# Designing a minibinder against archease

The target is archease from a Euryarchaeota archaeon, a member of a protein family that assists RNA ligation. The sequence shown may cover only one domain.

Target sequence: MRYEEIEHTADVGIRAYGRDLDELFVNAAEGMFSLIADLSEVKPVGEIEVRLQGDDLPTLFLRWLGELLYIHETQRFLFSSFDVHVVGRSLEGHARGEAIDKDRHELKLVIKAVTRHGLTVDPEKGIAEVIFDI

The starting design is a 64-residue minibinder: MENLIKLMEKFLKKLLEDVKKLEVDETSAPSAEETENFTQEEKEILLEFYHFEFDVYEAVRKAQ

The predicted pose of the binder on its target:
């Protein structure tokens, strides 16, 4: 299992699983975008590069998801494939997808923000949890 | 460019209000509609502005 949705009274969240930090970050991004759209309908034909730094691991994780969400919202792009390399407090990654096509893509949930509420990143347990503002 | 400036003004006001209330746990993005007619250069400026907002929220959060 790479991720699952968790119930929340006012918002929605996910719990991602991974064998290392790279997998955790990838699976969290997949989880977030699976809430936004059916990823099987998103062709990974365009690519963006993401380079980020954070003061600690939860902040870096928050920046990773936040950057992707920001680009999705402002550039009208959906992502379905990701890779990440985390070294210390730095991240270099790629996200692949395509521009939103109203005829092919069914948008599900609008996520307004990635929040720090309940935010945990635990690579020793292989779990990350995050809650989204909808 | 006029619409970019107006959008940045909106988010700067929000940033100030959030900081005054110490509500610094999340940073908002503009909607697709708000940025629909922006050039690629304007979208790049907005991304840099988003990084600035994030950094301010983080600095205030840590100072608490």
């Amino acid at each position: 299992m790479r991720y699952e949705e968790i119930e929340h009274t006012a918002d929605v969240g996910i719990r991602a699983y991974g064998r290392d930090l790279d997998e955790l970050f990838v699976n969290a991004a997949e989880g977030m975008f699976s809430l936004i759209a059916d990823l099987s309908e998103v062709k990974p034909v365009g690519e963006i590069e993401v380079r980020l730094q954070g003061d600690d691991l939860p902040t870096l994780f928050l920046r990773w998801l936040g950057e992707l969400l920001y680009i999705h919202e402002t550039q009208r792009f959906l992502f379905s494939s990701f890779d990440v390399h985390v070294v210390g407090r730095s991240l270099e990654g790629h996200a692949r997808g395509e521009a939103i096509d109203k005829d092919r893509h069914e948008l599900k949930l609008v996520i307004k923000a990635v929040t720090r509420h309940g935010l945990t990143v635990d690579p020793e347990k292989g779990i990350a949890e995050v809650i989204f503002d909808i | 460019m006029e619409n970019l400036i107006k959008l940045m003004e909106k988010f700067l006001k929000k940033l100030l209000e959030d900081v005054k209330k110490l509500e610094v746990d999340e940073t908002s993005a503009p909607s697709a509609e708000e940025t629909e007619n922006f050039t690629q250069e304007e979208k790049e400026i907005l991304l840099e502005f988003y990084h600035f907002e994030f950094d301010v929220y983080e600095a205030v959060r840590k100072a608490q």

The site spans a helical face of the target, from Thr59 to Gln75, and a strand running from Lys112 to Thr115. Around them lie the target's Asp55, Arg76, Arg116 and Asp133. The binder approaches with its second helix, a short strand and adjoining loops.

Every structure and binding effect described here is inferred by computation, not observed in an experiment. Each variant is made from the best design so far and compared with it.

## 1. Asp25 to Asn and Glu58 to Lys

Changing the binder's Asp25 to Asn and Glu58 to Lys gives a variant that ranks far worse. Both original residues engage the target's Arg116: Asp25, in a loop, through a backbone hydrogen bond, and Glu58, in the second helix, through a salt bridge. The variant has no reliably modelled binding position. Lysine facing arginine would turn attraction into repulsion, though this pair cannot separate the two edits. The starting design stays.

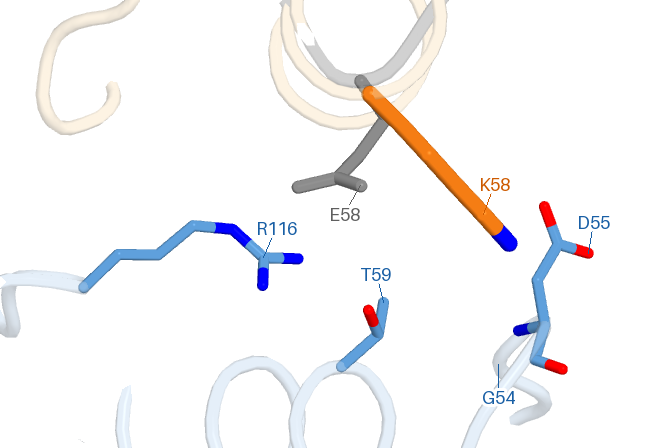
Glu58 to Lys, overlaid on the earlier pose near target Asp55, Thr59 and Arg116, with the old side chain gray, the new one orange and target residues blue. Only one of the repeated predictions is pictured each time, with dashes for its possible hydrogen bonds; some don't hold up in repeat predictions, and the text doesn't count them.

## 2. Tyr50 to Leu

The edit Tyr50 to Leu is predicted to diminish binding. Tyr50, in the binder's second helix, lies against the target's Gly66 and Tyr70. Glycine leaves room on a helix surface that a broad ring can fill, and the smaller, branched leucine probably covers it less well. The variant's placement is too uncertain to confirm this, and tyrosine is retained.

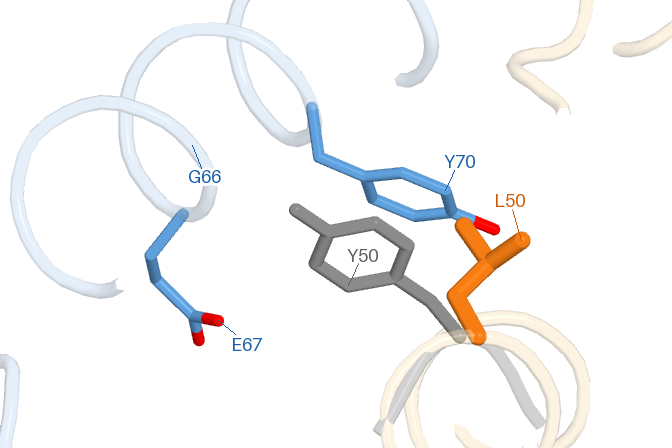
Tyr50 to Leu, overlaid on the earlier pose beside target Gly66, Glu67 and Tyr70.

## 3. Asp25 to Asn

On its own, Asp25 to Asn ranks about the same. The binder loses its backbone hydrogen bond from this position to the target's Arg116, but its Glu26 also stops crowding the like-charged target Asp133, so the effects may cancel. The edit is not kept. Its neutrality points to Lys58 as the main problem in variant 1.

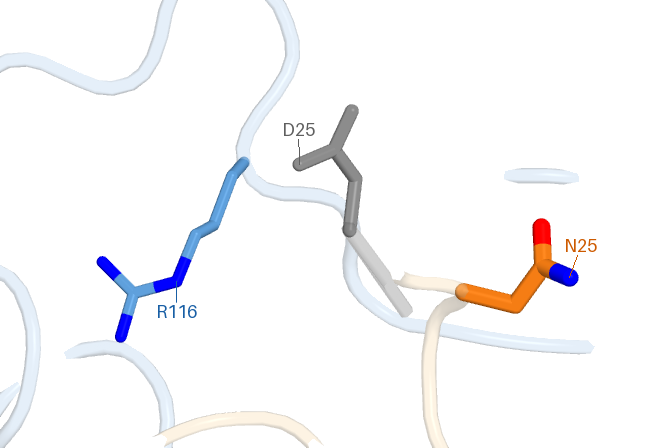
Asp25 to Asn beside target Arg116.

## 4. Glu26 to Arg

Replacing Glu26 with Arg is expected to help. Glu26, in the binder's short strand, rests on the target's Ala113 and Thr115 but brings negative charge close to Asp133. Arginine preserves that packing and forms a salt bridge with Asp133, and the binder's His51 gains a hydrogen bond to the target's Arg63. Exchanging repulsion for attraction is the likely benefit. Arg26 is carried forward.

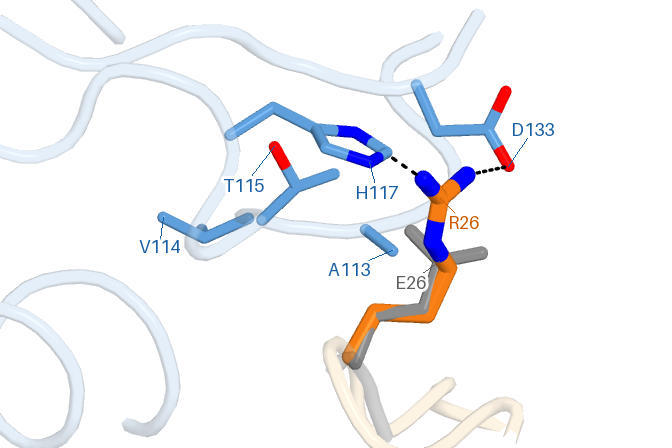
Glu26 to Arg with target Ala113, Thr115 and Asp133.

## 5. Glu58 to Tyr

With Glu58 changed to Tyr, the design ranks far worse. The new ring touches the target's Asp55 and Thr59, but the salt bridge to Arg116 disappears, as does the bond from binder His51 to target Arg63. Added packing apparently cannot replace the charge pair, so Glu58 stays.

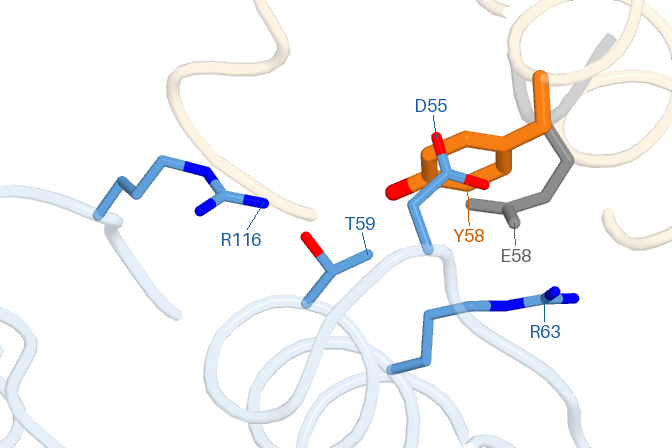
Glu58 to Tyr, with the old binder overlaid on the new pose near target Asp55, Thr59 and Arg116.

## 6. Tyr50 to Leu and Glu58 to Gln

Together, Tyr50 to Leu and Glu58 to Gln are predicted to diminish binding greatly. The edits remove the ring that meets the target's Tyr70 and the charge that pairs with its Arg116, and no dependable arrangement of the complex emerges. Glutamine has nearly the shape of glutamate, so the result fits a need for negative charge at 58. Leu50 is already unfavorable alone, however, which leaves each edit's share uncertain. Both are dropped.

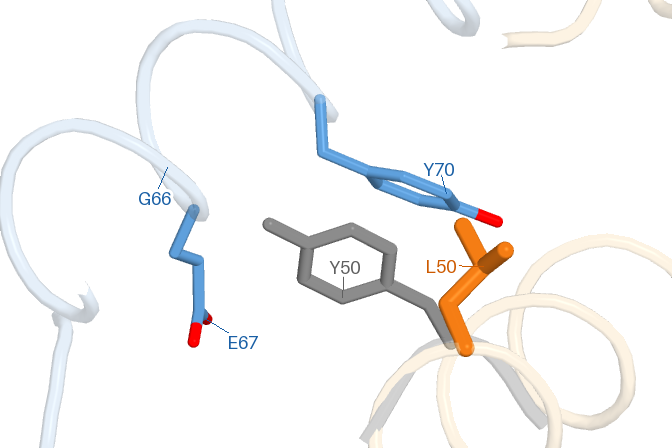
Tyr50 to Leu, overlaid on the earlier pose near target Gly66, Glu67 and Tyr70.

## 7. Glu36 to Lys and Leu47 to Thr

The variant combining Glu36 to Lys with Leu47 to Thr ranks far worse. Leu47, in the binder's second helix, lies against the target's Tyr70 and hydrogen-bonds to it through the backbone, while Glu36, in a loop, has no lasting contact at this stage. Threonine offers less nonpolar surface and suits helices less well, but the variant cannot be placed with confidence, and either edit could be responsible. Neither is kept.

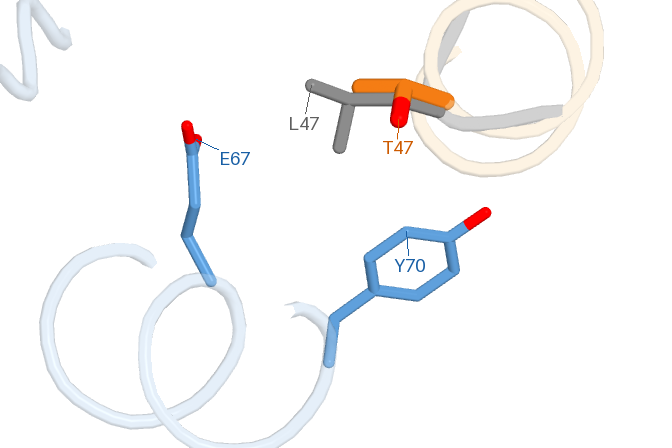
Leu47 to Thr, overlaid on the earlier pose beside target Glu67 and Tyr70.

## 8. Glu36 to Lys

Taken alone, Glu36 to Lys is expected to hurt badly, and the binding position is again unresolved. No lost contact explains this. The binder's Glu36 does form a salt bridge with the target's Arg76 in the starting design, so lysine may put positive charge uncomfortably near that arginine. The edit is discarded. It could account for variant 7 by itself, leaving the effect of Thr47 unknown.

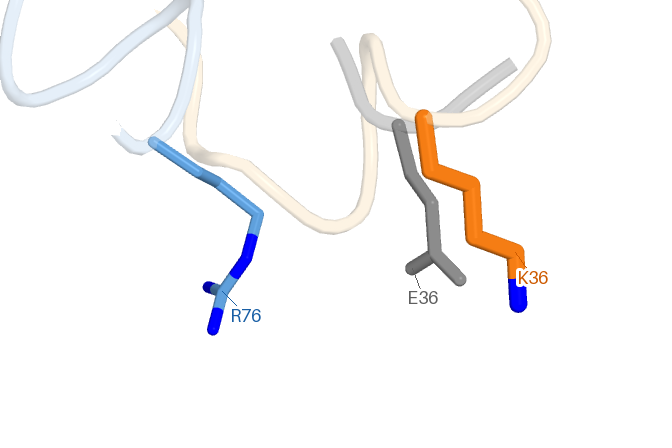
Glu36 to Lys near target Arg76.

## 9. Lys14 to Asp and Ser28 to Pro

Changing Lys14 to Asp and Ser28 to Pro is predicted to boost binding greatly. Position 14, in the binder's first helix, has no persistent target contact before or after. Ser28, in the strand, only grazes the target's Lys112, and proline makes no consistent contact there.

The gains appear next door, where the binder's Thr27 now meets the target's Leu62 and hydrogen-bonds to the backbone of Val114. Meanwhile, binder Ala29, Pro30 and Ala32 give up contacts with target Tyr70, Thr74 and Glu73, respectively. Proline restricts backbone rotation and may set the strand up for pairing with the target, but the two edits are not tested separately. Both are carried forward.

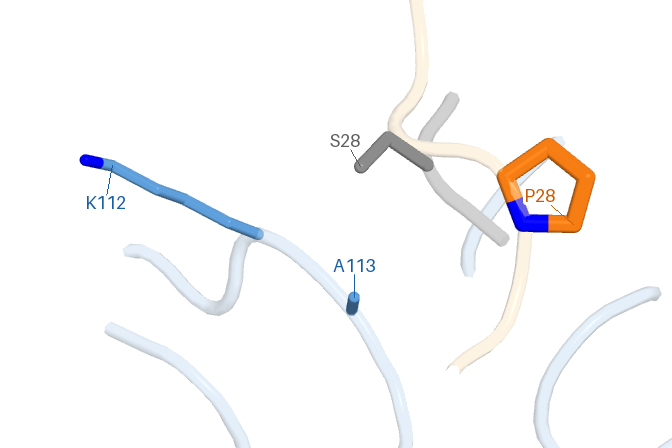
Ser28 to Pro beside target Lys112 and Ala113.

## 10. Glu34 to Ala and Glu36 to Met

The edits Glu34 to Ala and Glu36 to Met leave the ranking essentially unchanged. In this binder loop, Glu34 brushes the target's Arg76, whereas alanine brushes Thr74. Neither residue at 36 holds a contact. Negative charge seems dispensable here, which suggests that the trouble with Lys36 is its added positive charge. The best design so far stands.

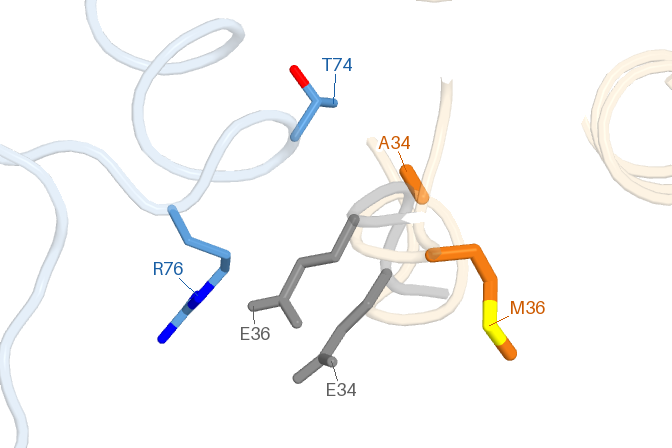
Glu34 to Ala and Glu36 to Met near target Thr74 and Arg76.

## 11. Phe54 to Gln

Little change in binding is predicted for Phe54 to Gln. From the binder's second helix, Phe54 covers the target's Thr59, Leu62 and Arg63, while glutamine reaches only Arg63. Other contacts shift too: the binder's Ala29 gains packing against target Leu69 and a backbone hydrogen bond with Lys112, while binder Thr27 and Thr35 each lose some contact. These shifts may offset the missing ring. Phe54 is retained.

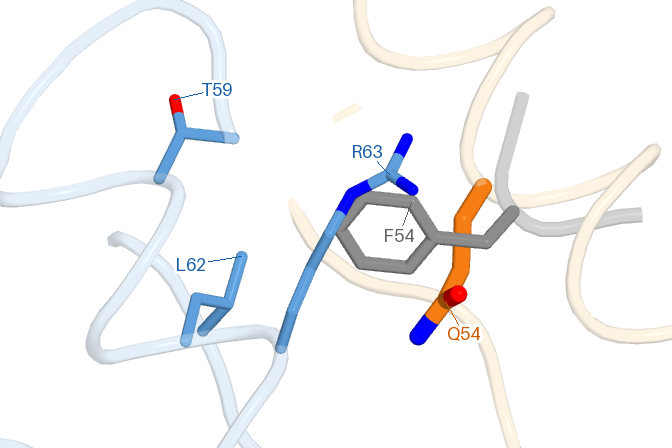
Phe54 to Gln with target Thr59, Leu62 and Arg63.

## 12. Thr27 to Tyr

The variant with Thr27 changed to Tyr ranks better. This binder strand position keeps its packing against the target's Leu62 and Val114 and its backbone pairing with Val114. Tyrosine gives up threonine's additional bond to that backbone, but extends to Arg116, both lying against it and hydrogen-bonding to it. A large ring with a polar tip plausibly suits this mix of nonpolar and charged neighbors.

The binder's Ala29 also gains contacts with target Leu69 and Lys112, although a few others nearby are lost. Tyr27 joins the best design so far.

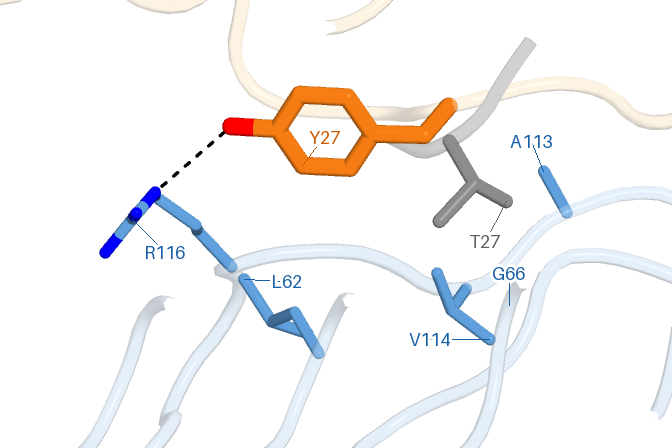
Thr27 to Tyr among target Leu62, Val114 and Arg116.

## 13. Phe54 to Tyr and Asp55 to Thr

Combining Phe54 to Tyr with Asp55 to Thr is expected to hurt considerably. Tyr54 touches the target's Arg63 but no longer Thr59 or Leu62, and the binder's Thr55 cannot reproduce aspartate's salt bridge with Arg63. Binder Tyr27 also loses its packing against target Val114. Because Gln54 sheds the same contacts as Tyr54 at little cost, the lost salt bridge is a reasonable suspect, though it is not isolated. Both edits are discarded.

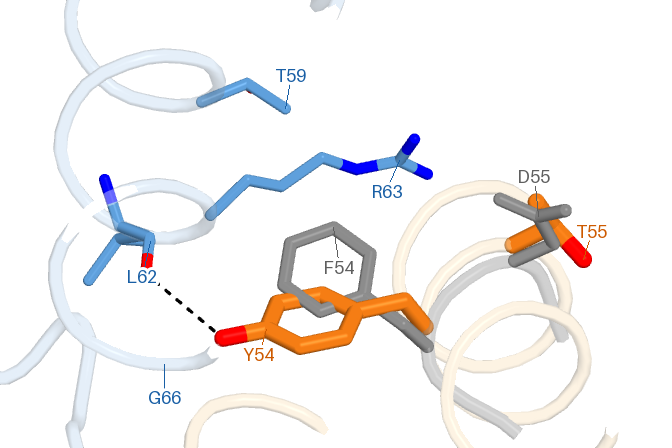
Phe54 to Tyr and Asp55 to Thr near target Thr59, Leu62 and Arg63.

## 14. Asp25 to Asn and Ala29 to Thr

Asp25 to Asn together with Ala29 to Thr is predicted to boost binding. The binder's Asn25 keeps the backbone hydrogen bond with target Arg116 and now rests against that residue, while giving up aspartate's contacts with His117. In the loop after the strand, Thr29 preserves alanine's contact with target Leu69 and backbone bond with Lys112, and also reaches Tyr70 and Glu73. Binder Pro30 and Tyr50 lose contacts with target Thr74 and the Gly66 backbone, respectively.

Threonine's extra bulk may fill the space against the target helix. Asn25 is neutral in variant 3, but its surroundings have since changed, so the gain belongs to the pair. Both are carried forward.

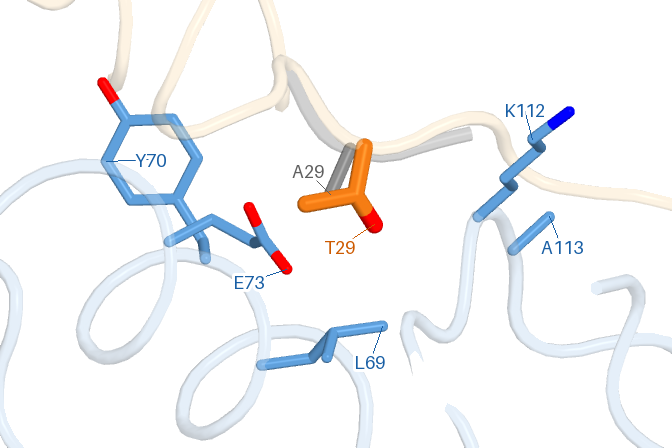
Ala29 to Thr with target Leu69, Tyr70, Glu73 and Lys112.

## 15. Glu33 to Arg

Changing Glu33 to Arg makes no appreciable difference to the ranking. Neither side chain at this binder loop position stays in touch with the target, which probably explains why reversing the charge is tolerated. The edit is not adopted.

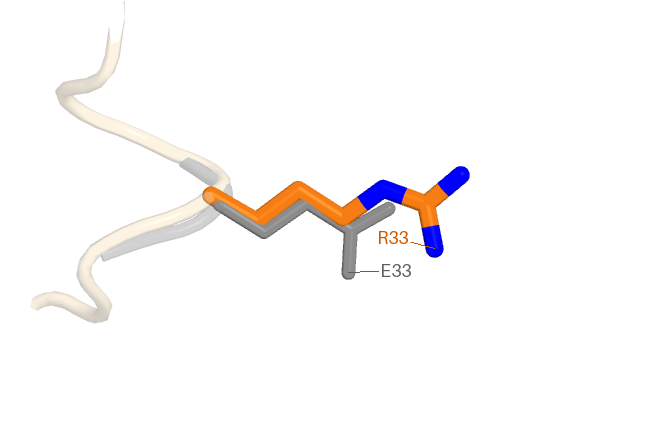
Glu33 to Arg, with no target residue close enough to be drawn.

## 16. Thr29 to Pro

With Thr29 changed to Pro, the design ranks worse. Proline still touches the target's Leu69 and Tyr70, but loses the contact with Glu73 and the backbone hydrogen bond with Lys112. It lacks the amide hydrogen that alanine and threonine both offer, a likely reason for the broken bond. Binder residues 28, 30 and 32 gain some packing, while Arg26 and Leu46 lose some. Thr29 stays.

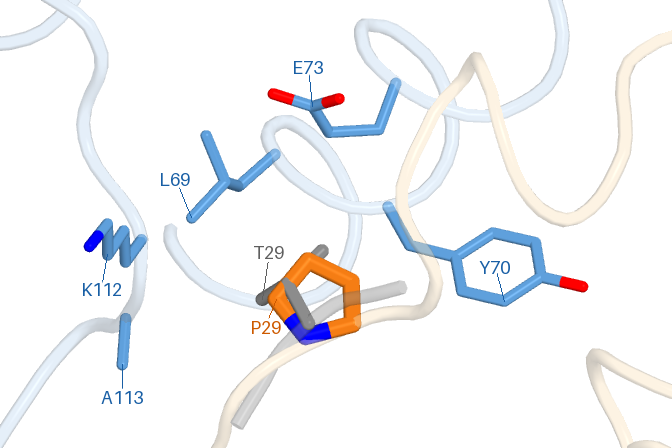
Thr29 to Pro with target Leu69, Tyr70, Glu73 and Lys112.

## 17. Phe54 to Leu

The edit Phe54 to Leu is expected to hurt. Leucine keeps the contact with the target's Arg63 but loses Thr59 and Leu62, while binder Tyr50 regains its hydrogen bond to the target's Gly66 backbone. Glutamine loses the same packing in an earlier design without a penalty, so these contacts do not fully explain the result. Phe54 is kept.

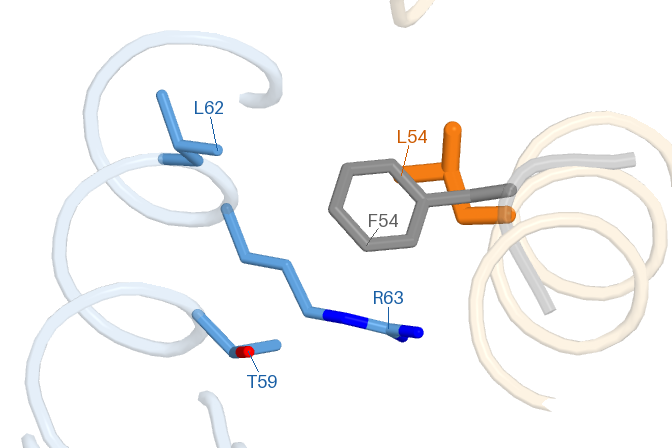
Phe54 to Leu with target Thr59, Leu62 and Arg63.

## What this target wants from a binder

The best design overall is variant 14, which ranks far better than the start and has a confidently predicted interface. It carries Lys14 to Asp, Asp25 to Asn, Glu26 to Arg, Thr27 to Tyr, Ser28 to Pro and Ala29 to Thr.

Final sequence: MENLIKLMEKFLKDLLEDVKKLEVNRYPTPSAEETENFTQEEKEILLEFYHFEFDVYEAVRKAQ

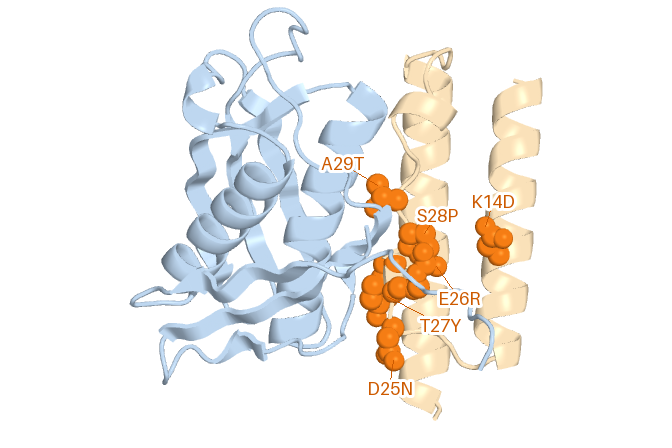
The final complex, with the target pale blue, the binder pale orange and side chains that differ from the start as orange spheres.

Along the target's strand, the predictions favor backbone pairing from binder positions 25, 27 and 29 to Arg116, Val114 and Lys112. They favor a positive side chain at 26 facing target Asp133, and tyrosine at 27 reaching across Val114 to Arg116. Pro28 with Asp14, and Thr29 with Asn25, are supported as pairs.

Along the target's helix, the predictions favor a binder ring at 50 over Gly66 and Tyr70, with Leu46 and Leu47 also meeting Tyr70 in the final model. Phenylalanine remains the choice at binder position 54, although glutamine is tolerated once. Negative charge is favored at binder position 58, facing target Arg116, and probably at 55, facing target Arg63.

The binder edits to avoid, by these predictions, are replacing Glu58, placing lysine at 36, putting proline at 29, and substituting leucine at 50 or 54. Loop positions 33 and 34 appear to leave more freedom.